# Side-chain swaps in a nanobody designed against a bacterial sulfurtransferase

The target was a bacterial sulfurtransferase: MGFWDFIFGAKKRQIQLFLENDAVILDVRTKKEFDAGAIPNSVHVPLQDLHNHIDKLKAMNTAFVVCCEAGVRASKAVKFLNINNIEATNGGGWHSLAKNYNLMN

The starting nanobody, numbered sequentially along its chain, was: EVQLVESGGGLVQPGRSLTLSCAASGFDDDNYAMGWYRQAPGKQRELVAAIFDGITIYADSVKGRFTISRDNAKNSIYLQMNSLRPEDTALYYCAAIQEGATDLYWGQGTQVTVSS

Every structure and outcome below was computed, and none was measured.

1. The first variant carried I57A in CDR2 and I97R in CDR3, and its predicted affinity improved on the starting design. I97 had rested against the target's M1, W4 and F8, whereas R97 kept W4 and formed a salt bridge with the target's D5. Arginine may have suited this spot because its long stem can lie along a ring while its tip reaches an acid. A57 still touched the target's F3 but gave up F6 and I7. Elsewhere, binder D29 met target A70, and binder D53 lost a backbone hydrogen bond to target K11. Neither swap could be credited alone, and both entered the running best.

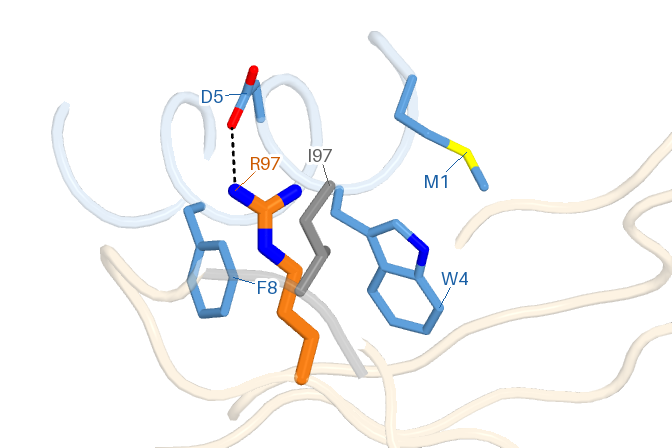
The I97R swap, with the old side chain in gray, the new one in orange, and target residues M1, W4, D5 and F8 in blue. Throughout, dashed lines are the polar contacts of just the one model drawn; only those that persist from model to model count as bonds in the text.

2. The binder bearing I51W and R97T was predicted to perform about like the running best. T97 gave up the salt bridge to the target's D5 but lay against both W4 and F8, so nonpolar contact may have made up for the lost charge pair. In CDR2, position 51 only grazed the target's I7, whether it held isoleucine or tryptophan. Neither swap was kept.

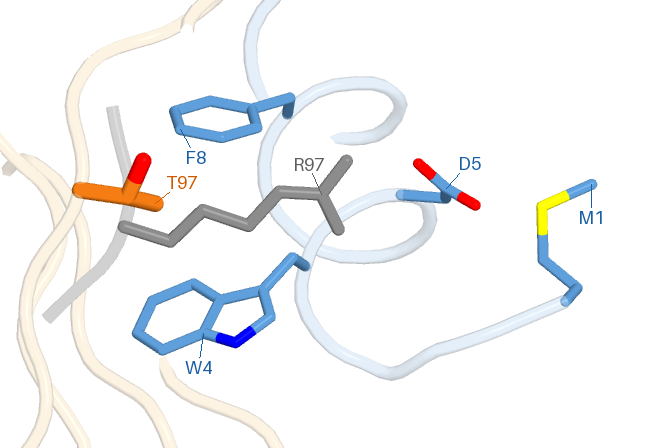
The R97T swap beside target residues M1, W4, D5 and F8.

3. After D29I and G35D, both in CDR1, predicted binding fell sharply. D29 had touched the target's A70, and G35 had sat at the edge of the target's W4. The variant could not be placed reliably, so its new contacts were unknown. One plausible cost was putting a charged group beside a large nonpolar ring, where there had been no side chain at all. The running best stood.

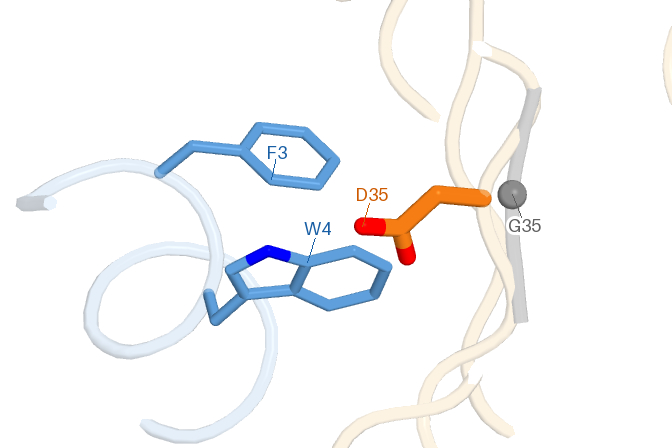
G35D near target residues F3 and W4, with the variant laid onto the earlier design's pose.

4. Swapping in G35R and D53N greatly weakened predicted affinity. Binder D53, in CDR2, had formed a salt bridge with the target's K11, which neutral asparagine cannot do, and no dependable model of the complex emerged. Variants with either charge at position 35 had now fared badly, suggesting a lack of room beside the target's W4, although each carried a second swap. Both changes were dropped.

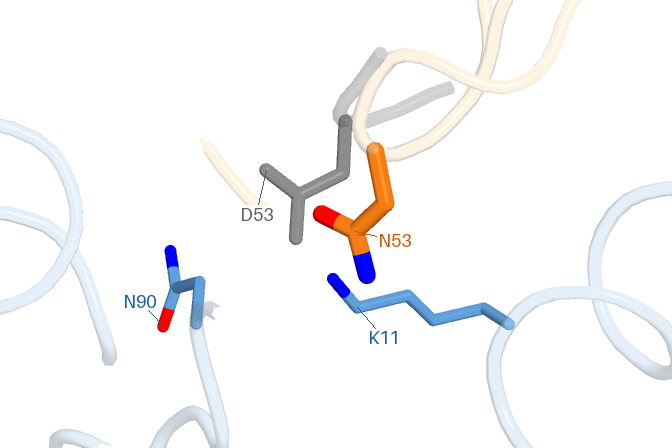
D53N near target residues K11 and N90, with the variant superimposed on the earlier design's pose.

5. The binder bearing A33Y and E99Y fell far short of the running best in the predictions. A33 in CDR1 had nestled against the target's W4 and F8, and E99 in CDR3 had also touched F8. With tyrosines in their place, the binder's position on the target became uncertain. Where a methyl group already reached the target's rings, a whole extra ring may not have fitted. The variant was set aside.

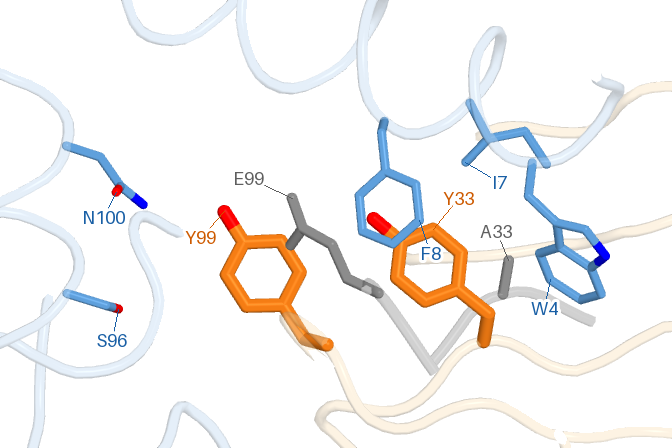
A33Y and E99Y with target residues W4, I7, F8, S96 and N100.

6. Modelled binding after R97E and L104V, both in CDR3, was reduced. R97 and L104 had each leaned on the target's W4, with R97 also pairing with its D5. No trustworthy arrangement was found for the variant. Glutamate could have repelled D5, and the shorter valine could have fallen short of W4, but the two effects could not be separated. The running best was unchanged.

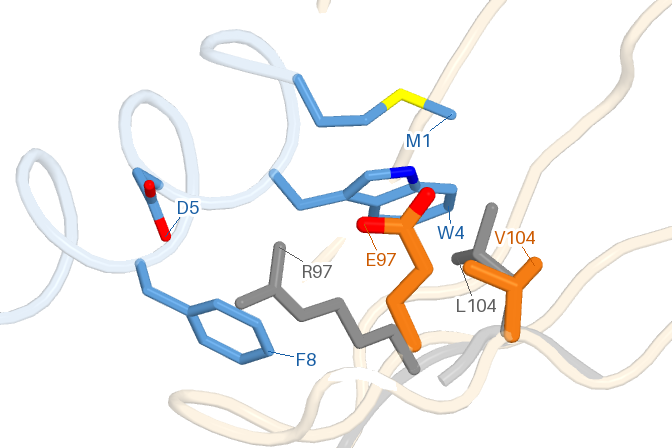
R97E and L104V near target residues M1, W4, D5 and F8, with the variant laid onto the earlier design's pose.

7. The pair A33F and E99I lowered computed affinity by a wide margin. The swaps replaced binder residues that had touched the target's W4 and F8, and again left the complex poorly defined. Phenylalanine lacks tyrosine's hydroxyl, so the resemblance to variant 5 suggested that bulk at position 33 was the trouble. Both variants also removed the acid at position 99, however, which remained another possible cause. Neither swap was retained.

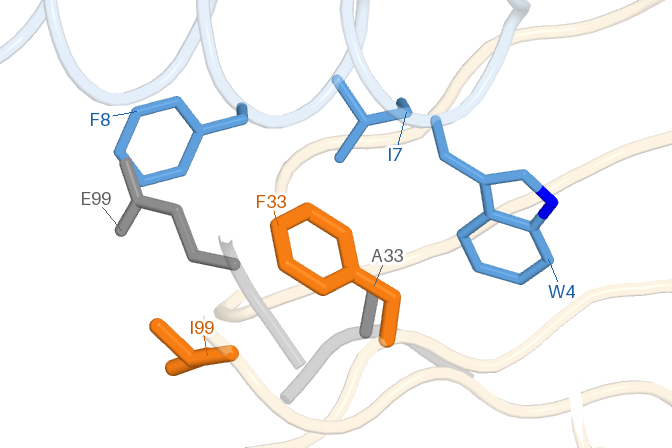
A33F and E99I with target residues W4, I7 and F8.

8. The binder bearing R97G and Q98L was predicted to underperform the running best. Glycine removed the side chain that had covered the target's W4 and reached its D5, and it may also have loosened CDR3. Q98 had only brushed the target's F8, so it had less direct contact to lose. The variant's placement was too uncertain to confirm this reading, and it was not carried forward.

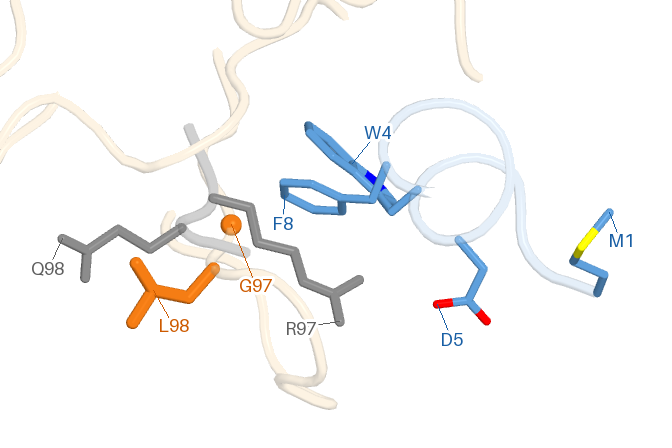
R97G and Q98L with target residues M1, W4, D5 and F8.

9. Predicted binding after D30S in CDR1 and D53G in CDR2 improved. D30 had hydrogen-bonded to the target's S75, while S30 engaged the backbone of the target's A70 through both its own backbone and its side chain. Loops often leave backbone groups free, and a small hydroxyl is well suited to reaching them. G53 traded the salt bridge with the target's K11 for a backbone hydrogen bond to the same residue. The new hold on the loop may have outweighed the lost charge pair, and both swaps joined the running best.

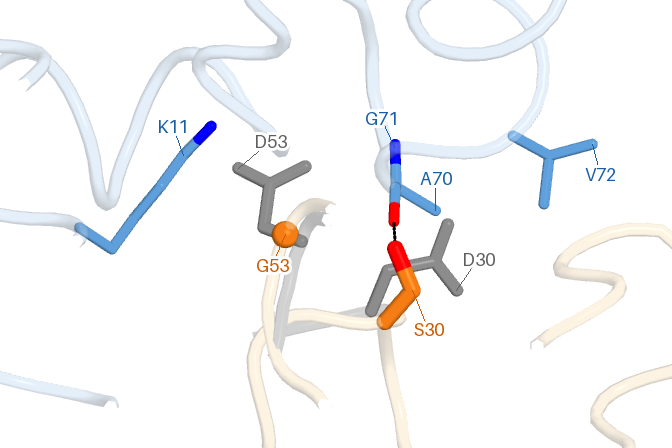
D30S and D53G near target residues K11, A70, G71 and V72, with the old binder laid onto the new pose.

10. Introducing A50F and E99L cut predicted affinity severely. A50 in CDR2 had sat directly against the target's W4, and E99 against its F8. The variant had no well-defined position on the target. As at position 33, a ring in place of alanine probably crowded W4, though once more E99 was lost at the same time. The running best stayed as it was.

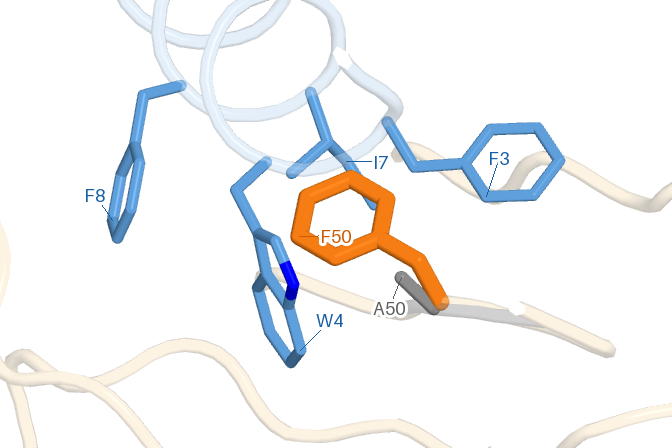
A50F near target residues F3, W4, I7 and F8, with the variant superimposed on the earlier design's pose.

11. The binder bearing Y58M and A95F did far worse than the running best in the predictions. Y58 in CDR2 had made only glancing contact with the target's F3, as had A95 in CDR3 with its W4. No reliable complex was obtained. Light contact need not mean spare room, and F95 may have intruded on the space for W4 or disturbed the nanobody's own packing. Both swaps were discarded.

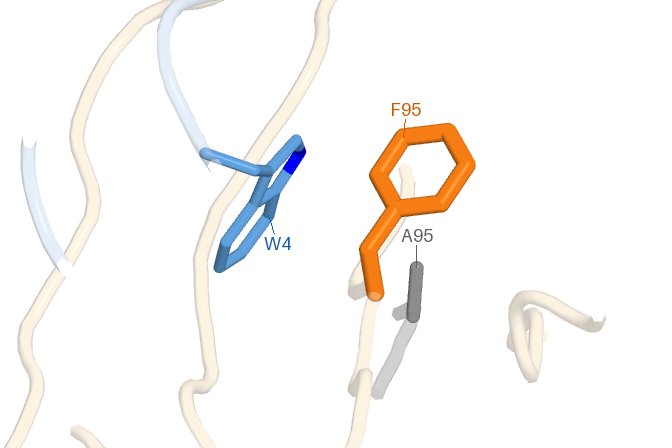
The A95F swap beside target residue W4.

12. After Y58M and Q98Y, computed binding declined. Binder positions 58 and 98 skimmed the target's F3 and F8, respectively, just as before, so the local contacts did not explain the result. Farther away, binder S30 lost its backbone-to-backbone hydrogen bond with target A70, which may have contributed. The milder decline than in variant 11, which shared Y58M, hinted that A95F had done additional harm there. This variant was also dropped.

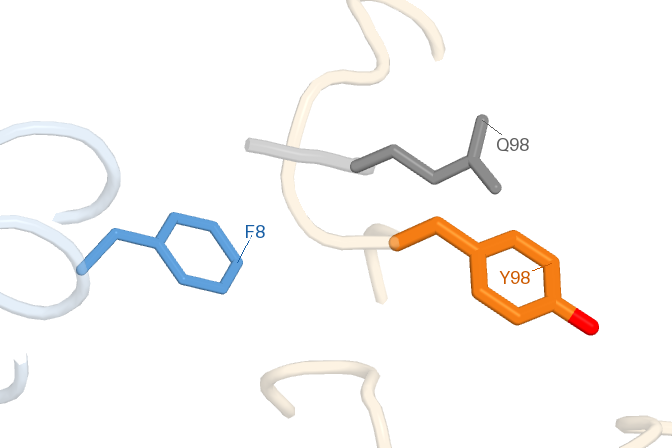
The Q98Y swap beside target residue F8.

13. Together, A33G and Q98R raised predicted affinity. The contacts offered no clear reason. G33 only grazed the target's W4 and F8, which alanine had pressed against, and R98 stayed as marginal to F8 as glutamine had been. The binder's framework residues Y37 and L47 also lost packing against W4. Glycine may have let the target helix settle differently, in keeping with the poor showing of large residues at position 33, but its effect was not isolated. Both swaps passed into the running best.

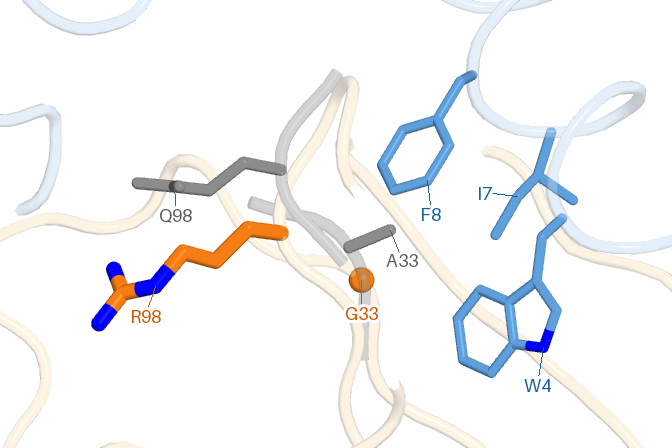
A33G and Q98R with target residues W4, I7 and F8.

14. The binder bearing S30W and A101S came out below the running best in predicted binding. W30 preserved the backbone hydrogen bond with the target's A70 and added contact with its G71 and V72. Position 101 in CDR3 had no consistent contact with the target before or after. The contacts did not account for the decline, and touching more of the target was evidently not enough. Neither swap was adopted.

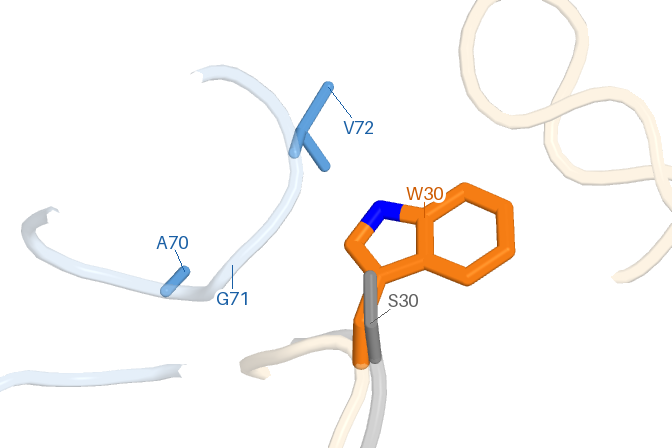
The S30W swap with target residues A70, G71 and V72.

15. Modelled binding after S30W and G54T was reduced. W30 again held the backbone bond to the target's A70, this time lying against G71 and S75. T54 in CDR2 just reached the target's Q14, where glycine had made no lasting contact. Binder N72 gained a hydrogen bond to target S75, but binder G53 lost its backbone bond to target K11. Threonine allows fewer backbone shapes than glycine and may have distorted this turn. The running best held.

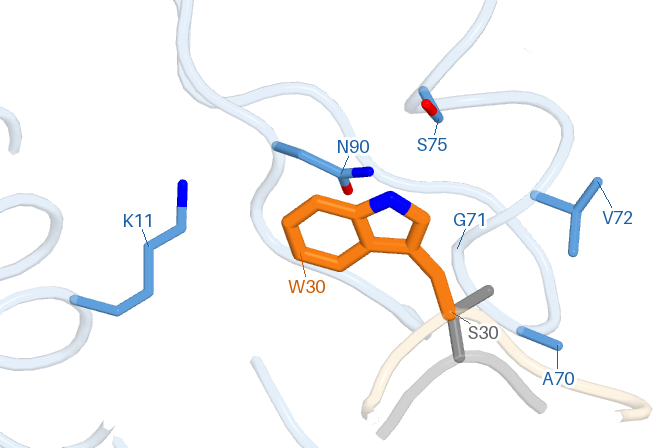
The S30W swap with target residues K11, A70, G71, V72, S75 and N90.

16. Combining S30W with G53D improved predicted affinity. W30 kept the backbone bond to the target's A70 and now spread across its K11, G71, V72, N90 and G92. D53, a return to the starting residue, replaced glycine's backbone bond to K11 with packing and a salt bridge. The aspartate may have held the lysine where the tryptophan ring could lie along it. Such cooperation would fit the declines in variants 14 and 15, where W30 came without D53, although each of those had another swap too. Both changes were taken into the running best.

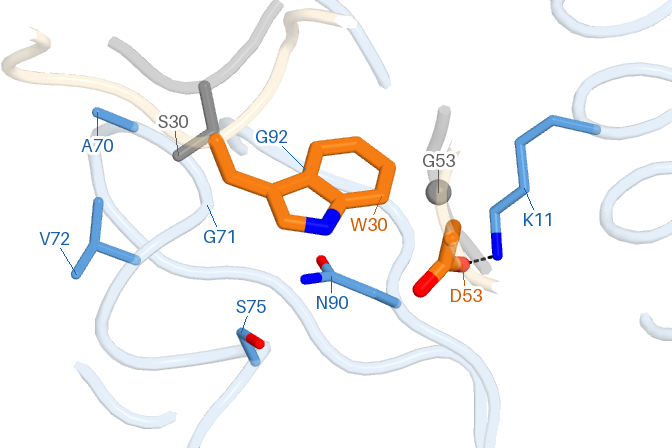
S30W and G53D with target residues K11, A70, G71, V72, S75, N90 and G92.

17. The binder bearing G33F and I55Q was predicted to trail the running best by a long way. G33 had lain just at the edge of the target's W4 and F8, and I55 in CDR2 had covered its I7, A10 and K11. The variant could not be positioned with any certainty, like the others with a ring at position 33. Crowding was again a likely cause, and polar glutamine may also have matched the nonpolar patch under I55 poorly. The swaps were not kept.

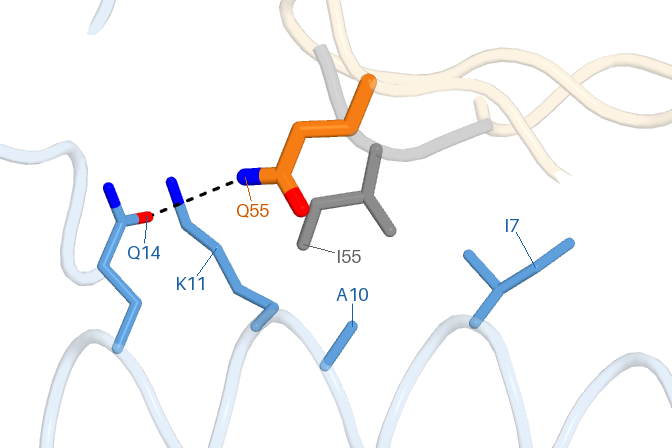
The I55Q swap with target residues I7, A10, K11 and Q14.

18. After D53Q and L104I, predicted binding dropped steeply. Q53 still touched the target's K11 and made a backbone hydrogen bond to it, but the salt bridge was gone. Binder W30 lost contact with the target's K11 and G92, along with its backbone bond to A70, supporting the idea that it depended on D53. Meanwhile I104, which branches closer to the backbone than leucine, scarcely reached the target's W4. Either swap could have contributed, and both were rejected.

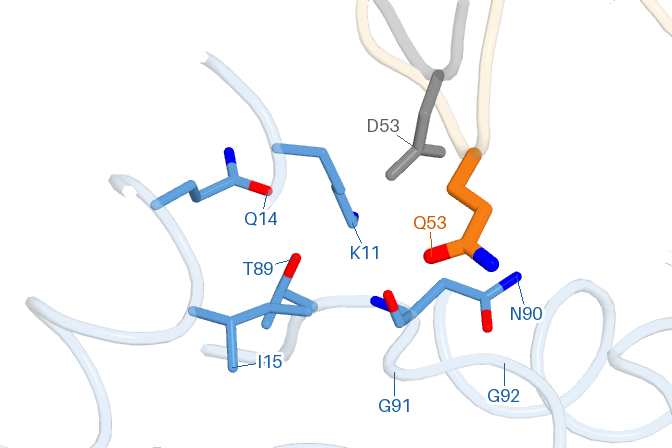
The D53Q swap with target residues K11, Q14, I15, T89, N90, G91 and G92.

The best design overall was variant 16, which differed from the start by D30W, A33G, I57A, I97R and Q98R. It was predicted to bind far better than the starting nanobody, with moderate confidence in the modelled interface.

Its sequence was: EVQLVESGGGLVQPGRSLTLSCAASGFDDWNYGMGWYRQAPGKQRELVAAIFDGITAYADSVKGRFTISRDNAKNSIYLQMNSLRPEDTALYYCAARREGATDLYWGQGTQVTVSS

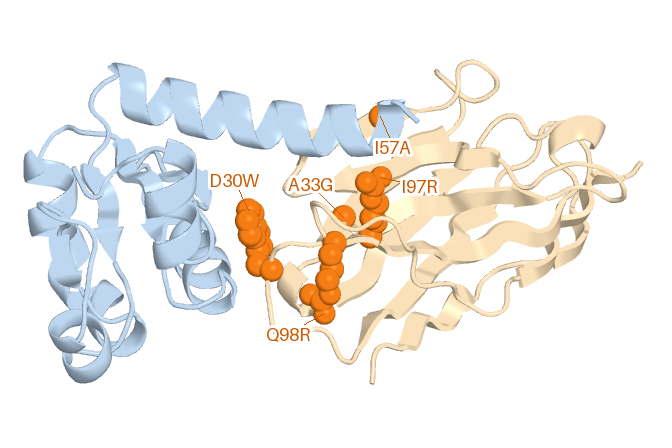
The whole final complex, with the target in pale blue, the binder in pale orange, and side chains that differ from the start as orange spheres.

The predictions favored a largely nonpolar cradle for the target's helix face of F3, W4, F6, I7 and F8. Binder A50, R97 and L104 surrounded W4, and Y37 hydrogen-bonded to it. Binder L47, A57 and A59 met F3, while aromatic F52 and aliphatic I55 covered the stretch from I7 to K11. Position 97 appeared to accept arginine or threonine, and its salt bridge to target D5 was absent from the final model, so covering W4 may have mattered more.

Beyond that cradle, the predictions favored tryptophan at binder position 30 when it came with aspartate at 53, both meeting the target's K11, and with a backbone hydrogen bond from position 30 to the target's A70. Binder E99 touched target F8 and paired with K12, though its value was never tested alone.

Above all, the predictions favored keeping binder positions 33, 35, 50 and 95 small, since every variant with a bulky or charged residue at these sites near the target's W4 fared far worse. They also disfavored variants with glutamate or glycine at 97, an amide at 53 or 55, or valine or isoleucine at 104. Because the swaps always came in pairs, the patterns that recurred with different partners were the firmest guide.